# Side-chain swaps in a minibinder against a DNA repair methyltransferase

The target is methylated-DNA--protein-cysteine methyltransferase from Poribacteria bacterium, possibly one domain of it: MQVIGESSCISRLSFDDIPPLTTPEIPDVPILSNAYDILTRYFAGEKVDFYPVPLTLCGGTEFQIAVWNTIREIPYGETRTYKWVAEQIGKPKAVRAVGGAVGANPISILIPCHRVIGSNGKLGGYGGGIERKRLLLQLEGYPVETLK

The starting design is a helical minibinder of 94 residues: SPEEEARRRYERDIAEAERMLREYVAGRGNPLYQYVTRQIILLYIDAVVKQFDPSATNEDVKRKLIELMKKVGFTEKEREDMIKAYEELMRALQ

The site centres on a helical, largely hydrophobic stretch of the target, from V29 to F43. The binder's second helix lies along it, while the first helix meets target S33, Y36 and D37. All structures and outcomes here are computed predictions, and none comes from an experiment.

## 1. Positions 35, 41 and 48

Swapping Y to V at position 35, I to W at position 41 and V to I at position 48 gives what is probably a better binder, as modelled. Binder V35 rests against target F15, which the tyrosine only grazed. Binder W41 and I48 keep their predecessors' partners, target Y36 and V29. Closer hydrophobic packing may explain the gain, though no swap is isolated. This design becomes the current lead.

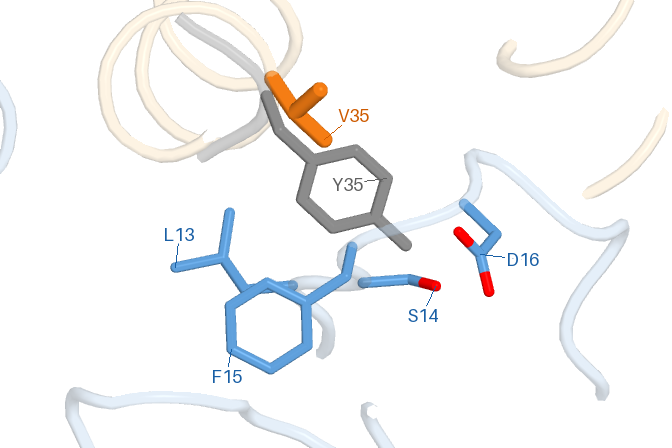
Y to V at position 35 near target F15, with the old side chain gray, the new one orange and target residues blue. Only one of the repeated predictions is pictured each time, with dashes for its possible hydrogen bonds; a bond that most other predictions lack is treated as absent in the text.

## 2. Positions 35, 36 and 40

The model says that V to Y at position 35, V to G at position 36 and I to V at position 40 strengthen the interface. The pose shifts. Binder Y35 now hydrogen-bonds to target S108 and Y126 and lies against G128 and R132. Binder G36 gives up the valine's hydrophobic packing, while V40 adds target L39 to L32, A35 and Y36. The smaller residues plausibly let the helix settle where the tyrosine can use both ring and hydroxyl. All three swaps carry forward.

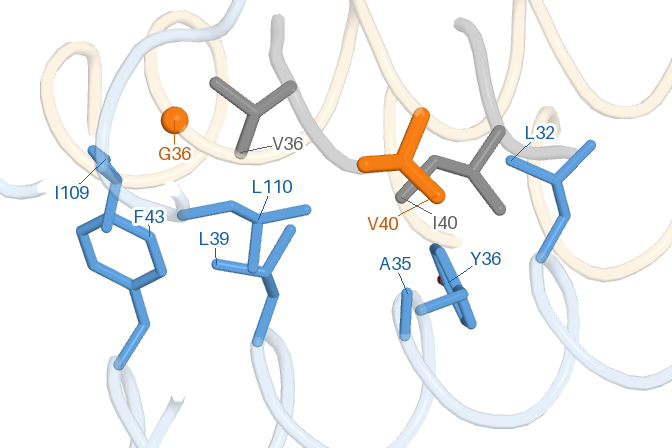
I to V at position 40 and V to G at position 36, with target L32, Y36, L39 and F43.

## 3. Positions 39 and 47

After Q to R at position 39 and A to N at position 47, predicted binding deteriorates sharply, and the binder cannot be placed reliably. In the current lead, Q39 hydrogen-bonds to the backbone of target P106 and S108, and A47 skims target V29 and L32. Arginine may be too long for that loop, or asparagine too polar for those hydrophobic neighbours.

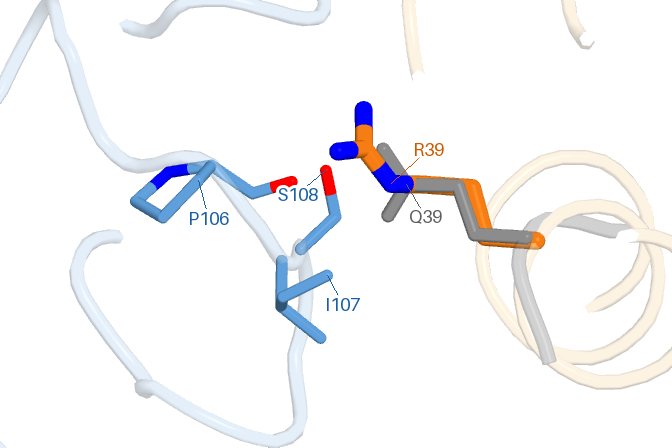
Q to R at position 39, laid onto the earlier pose beside target P106, I107 and S108.

## 4. Positions 9, 13 and 39

For R to E at position 9, D to N at position 13 and Q to E at position 39, the computed call is much worse. Binder positions 9 and 13 have little target contact before or after, whereas E39 loses both backbone hydrogen bonds. Glutamate has glutamine's shape but cannot donate to a carbonyl, making it the likeliest cause.

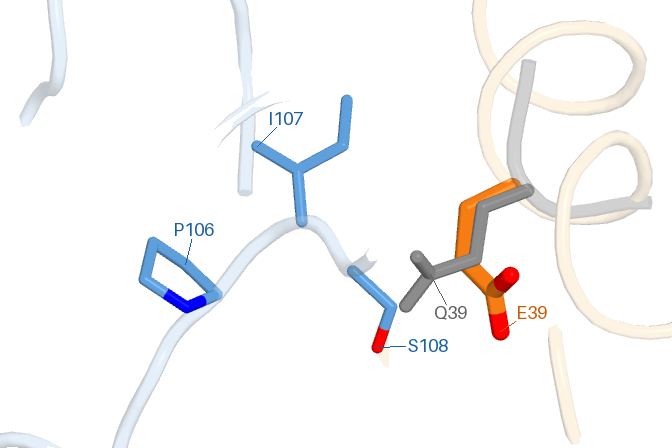
Q to E at position 39 beside target P106, I107 and S108.

## 5. Positions 35 and 46

Swapping Y to D at position 35 and D to L at position 46 yields a predicted weaker binder. In a shifted pose, binder D35 touches target F15 and forms a salt bridge with R132, and the formerly free position 46 reaches target I26. These gains apparently fail to replace the tyrosine's broad packing and its bonds to target S108 and Y126.

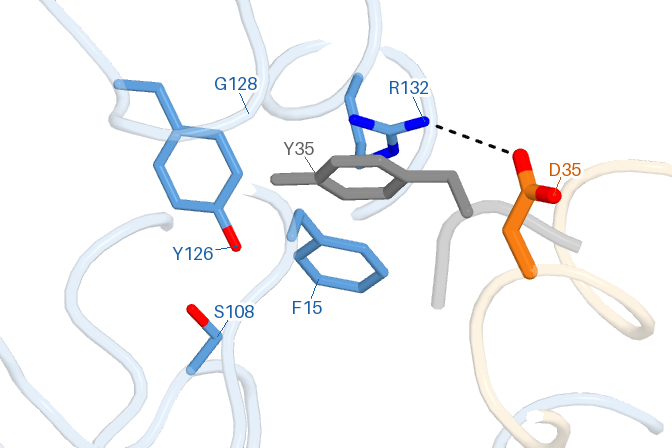
Y to D at position 35 among target F15, S108, Y126 and R132.

## 6. Positions 23, 39 and 93

According to the model, E to F at position 23, Q to R at position 39 and L to Q at position 93 greatly weaken the interface, leaving no trustworthy pose. Phenylalanine cannot keep binder E23's hydrogen bond to target Y36, while L93 had only brushed target P106. Binder R39 is shared with round 3, which strengthens the suspicion against it.

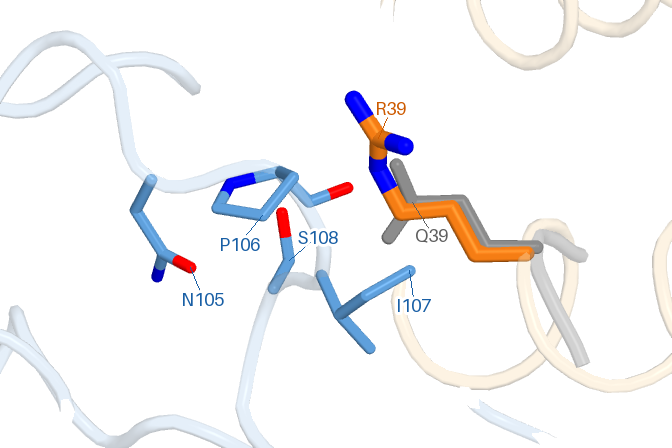
Q to R at position 39, overlaid on the earlier pose near target N105 to S108.

## 7. Positions 33 and 41

With Y to F at position 33 and W to I at position 41, predicted binding improves. Binder F33 gives up a hydrogen bond to target Y36 but packs against T40 as well as F43. Binder W41 had lost steady contact, and I41 regains target Y36, which binder T37 now also touches. This patch seems to reward close nonpolar fit. The pair carries forward into the current lead.

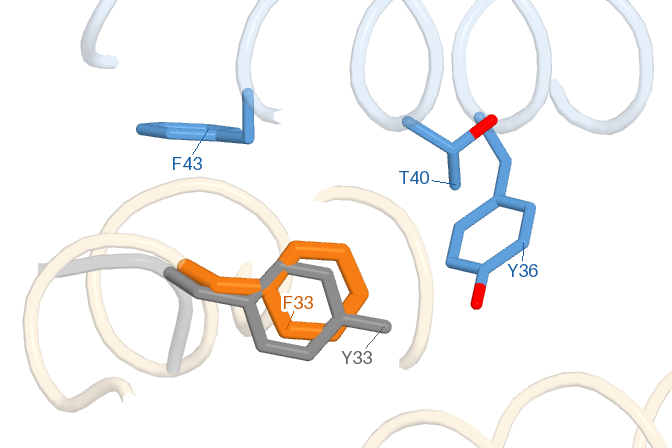
Y to F at position 33 with target Y36, T40 and F43.

## 8. Positions 36, 43 and 93

The predicted verdict on G to A at position 36, L to M at position 43 and L to V at position 93 is worse. Each adds packing: binder A36 against target F43 and I109, M43 against I10, and V93 against S11. However, binder Q39 loses its bond to target S108, F33 leaves T40, and T37 leaves F43. The added contacts may nudge the helix out of its seat.

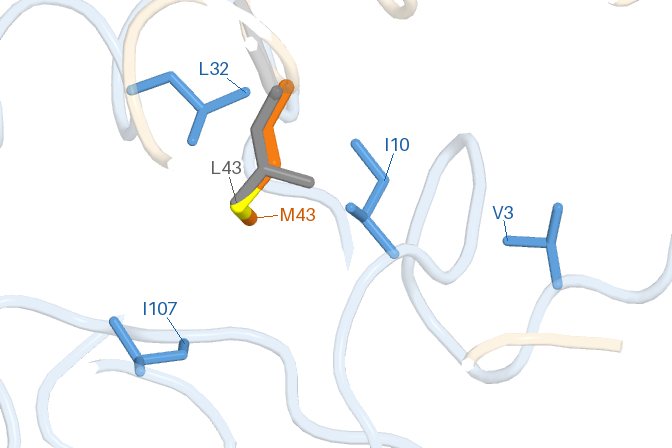
L to M at position 43 near target I10 and L32.

## 9. Positions 35, 37 and 40

Swapping Y to W at position 35, T to V at position 37 and V to I at position 40 is probably neutral, by the prediction. Binder W35 loses the tyrosine's hydrogen bonds but extends its packing to target I109 and L136, perhaps an even exchange. Binder V37 keeps target Y36 and F43, and I40 trades target L32 for L110. The current lead stands.

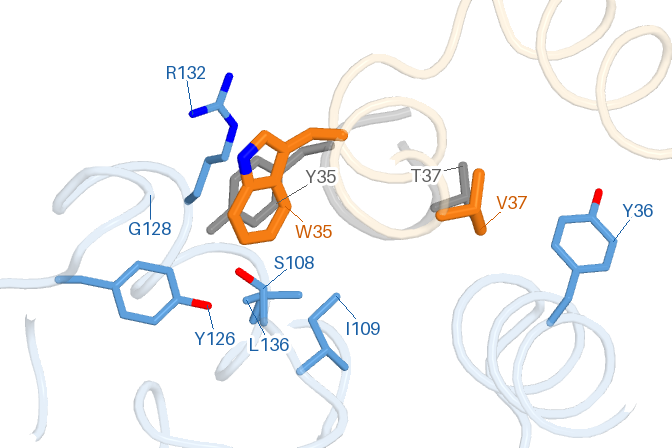
Y to W at position 35 and T to V at position 37, with target Y36, I109, Y126 and R132.

## 10. Positions 23, 35 and 47

The model finds that E to D at position 23, Y to W at position 35 and A to S at position 47 leave the interface about as strong. Binder D23 preserves the hydrogen bond to target Y36, S47 remains peripheral, and W35 repeats its wider packing. Either large aromatic appears to suit position 35. None of these swaps is retained.

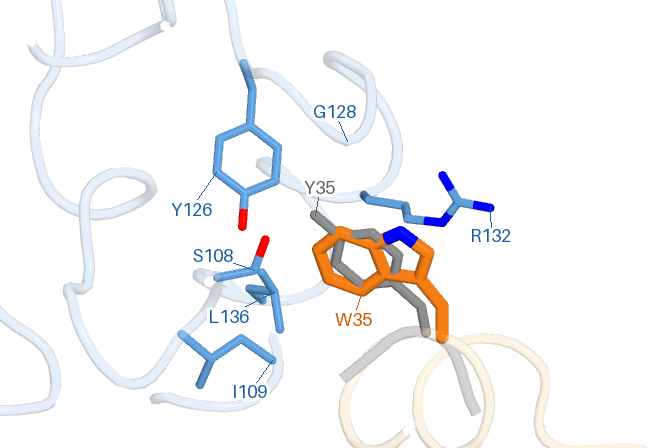
Y to W at position 35 among target S108, I109, Y126, R132 and L136.

## 11. Positions 41 and 93

Following I to Y at position 41 and L to D at position 93, modelled binding deteriorates. Binder Y41 fails to hold target Y36, like the tryptophan replaced in round 7, suggesting that a large ring fits poorly in this pose. Binder D93 loses only a glancing contact with target M1, although its new charge may also matter.

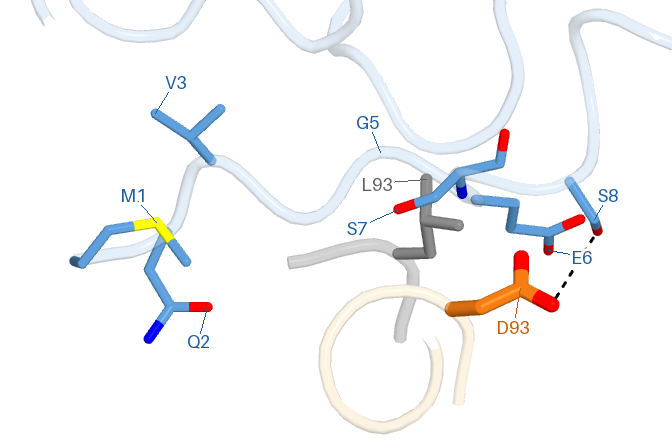
L to D at position 93 near target M1, Q2 and V3.

## 12. Positions 20, 48 and 93

For M to S at position 20, I to L at position 48 and L to Y at position 93, the computed call is much worse. The pose moves, and the short binder S20 keeps target Y36 but loses S33. Binder L48 still meets target V29, and Y93 finds target I10. These modest contact changes do not explain so large a drop.

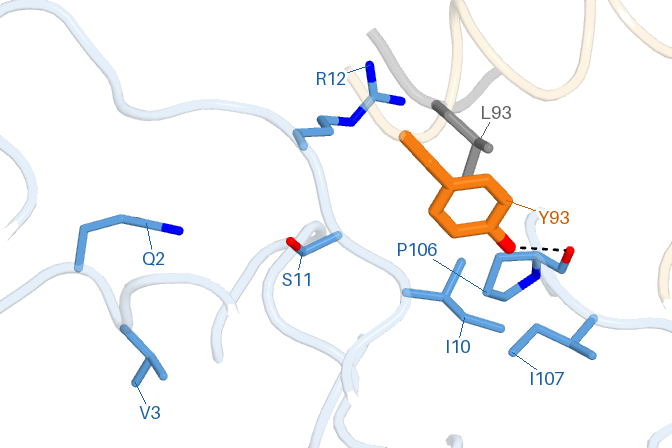
L to Y at position 93 near target V3, I10 and P106.

## 13. Positions 32 and 35

Swapping L to M at position 32 and Y to E at position 35 probably makes a worse binder, as modelled. Binder M32 keeps target F43, L135 and L136 but loses R132. Binder E35 forms a salt bridge with that arginine while abandoning target S108, Y126 and G128. As in round 5, a charge pair seems a poor substitute for the ring.

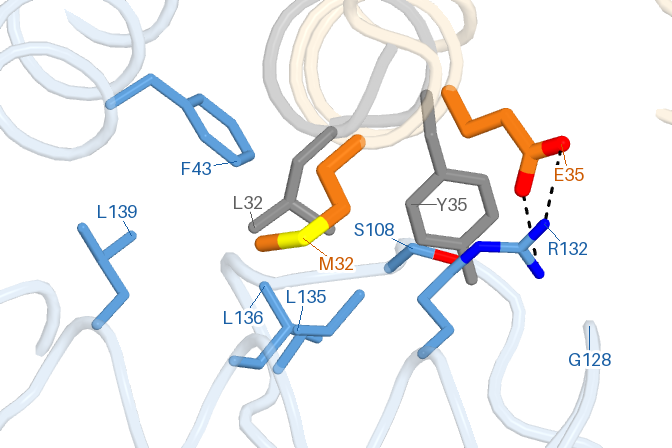
L to M at position 32 and Y to E at position 35, with target F43, R132 and L136.

## 14. Positions 19, 39 and 89

In the model, R to V at position 19, Q to E at position 39 and L to R at position 89 weaken the interface. Binder V19 cannot keep the salt bridge with target D37, and E39 loses the bond to the target S108 backbone. Binder R89 gains a hydrogen bond to the target P106 backbone, apparently too little to compensate.

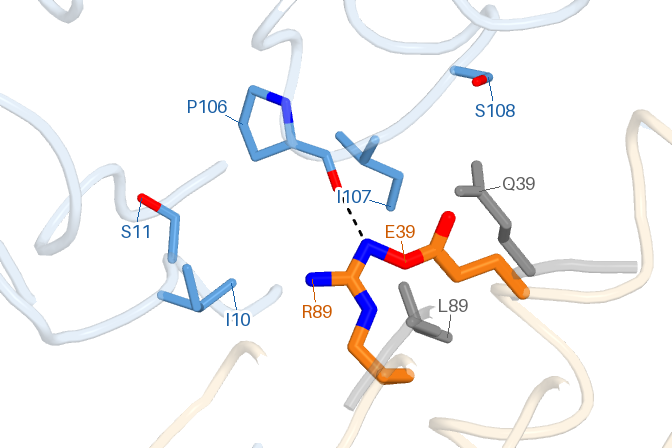
Q to E at position 39 and L to R at position 89 beside target P106, I107 and S108.

## 15. Positions 20, 23 and 51

After M to L at position 20, E to V at position 23 and Q to W at position 51, expected binding declines. In a shifted pose, binder L20 loses target S33, V23 cannot keep the side-chain bond to target Y36, and W51 leaves target E25 without finding a steady partner. New backbone hydrogen bonds from binder positions 20 and 24 to target Y36 seemingly do not offset these losses.

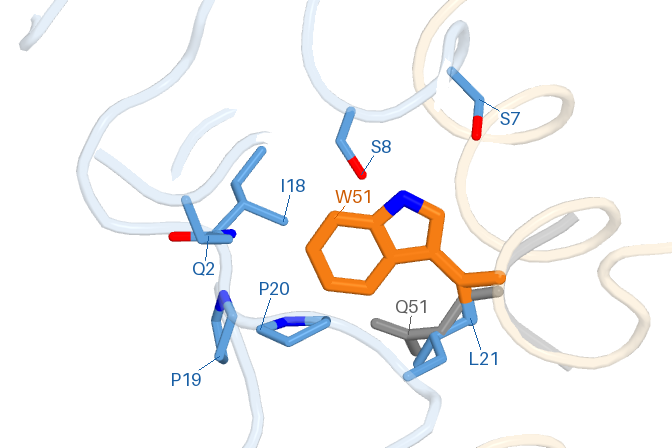
Q to W at position 51 near target I18 to L21, with the old binder laid onto the new pose.

## 16. Positions 20, 35 and 93

The predicted verdict on M to Q at position 20, Y to L at position 35 and L to F at position 93 is much worse. Binder Q20 hydrogen-bonds to target S33, and F93 gains packing against target L57, G59 and P106. Binder L35, however, hardly reaches target S108 and R132, so the missing aromatic ring is the most plausible cost.

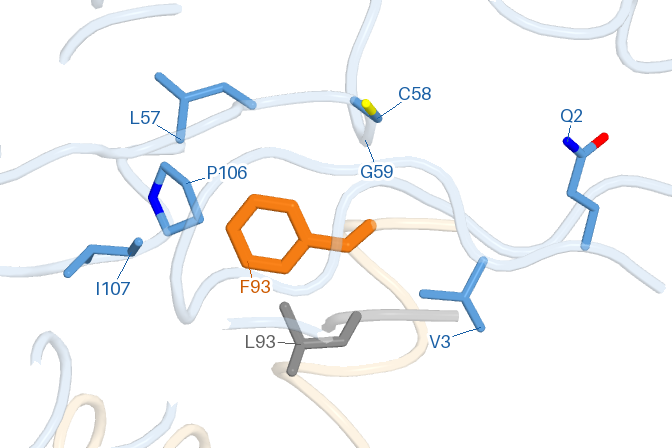
L to F at position 93 near target L57, G59 and P106.

## 17. Positions 40 and 48

Swapping V to N at position 40 and I to V at position 48 gives a predicted far weaker binder with no dependable pose. Binder V48 already packed against target V29 in the starting design, so suspicion falls on N40. It would put a polar amide among target L32, A35, Y36 and L39, where valine sat comfortably.

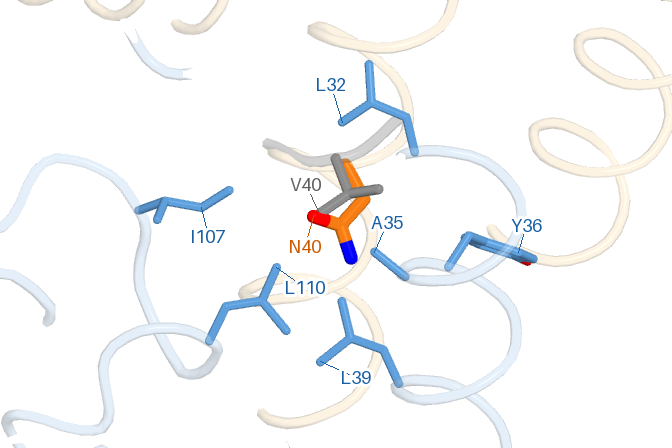
V to N at position 40, laid onto the earlier pose among target L32, A35, Y36 and L39.

## The resulting design

The best design overall comes from round 7: SPEEEARRRYERDIAEAERMLREYVAGRGNPLFQYGTRQVILLYIDAIVKQFDPSATNEDVKRKLIELMKKVGFTEKEREDMIKAYEELMRALQ

Its interface is confidently modelled, and it is predicted to bind far better than the start. Positions 35 and 41 have returned to their original residues, leaving F33, G36, V40 and I48 as the binder's net changes.

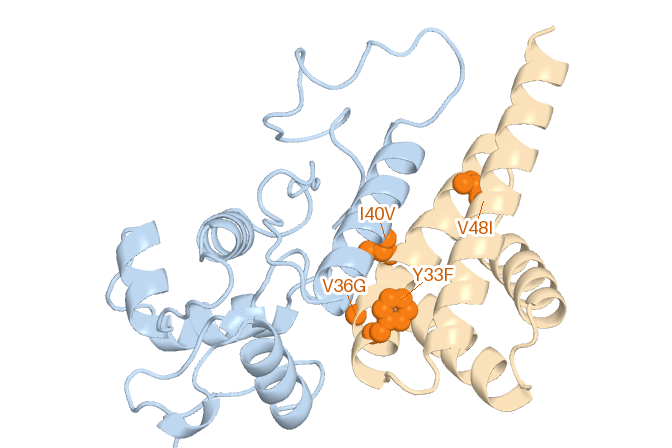
The final complex, with the target pale blue, the binder pale orange and side chains that differ from the start as orange spheres.

## What the target wants

Because the swaps come in groups, these preferences are inferences. The predictions favor a second helix that presents compact hydrophobic residues to the target's helical face: V or I at binder position 40, I at 41 against target Y36, and I at 48 against target V29. Binder L32 and F33 cover target F43, and glycine at 36 seems to leave room for the helix to settle.

In that pose, the predictions favor Y or W at binder position 35, spanning target S108, Y126 and R132, and glutamine at 39 to bond with the target's loop backbone. On the first helix, they favor keeping R19 opposite target D37, M20 across target S33 and Y36, and E or D at 23 to bond with target Y36.

They disfavor a charge at binder position 39, an acid or leucine at 35, a large ring at 41 and a polar residue at 40. Extra contacts from the binder's C-terminal helix never accompany a predicted gain, so preserving the central fit appears to matter more than enlarging the interface.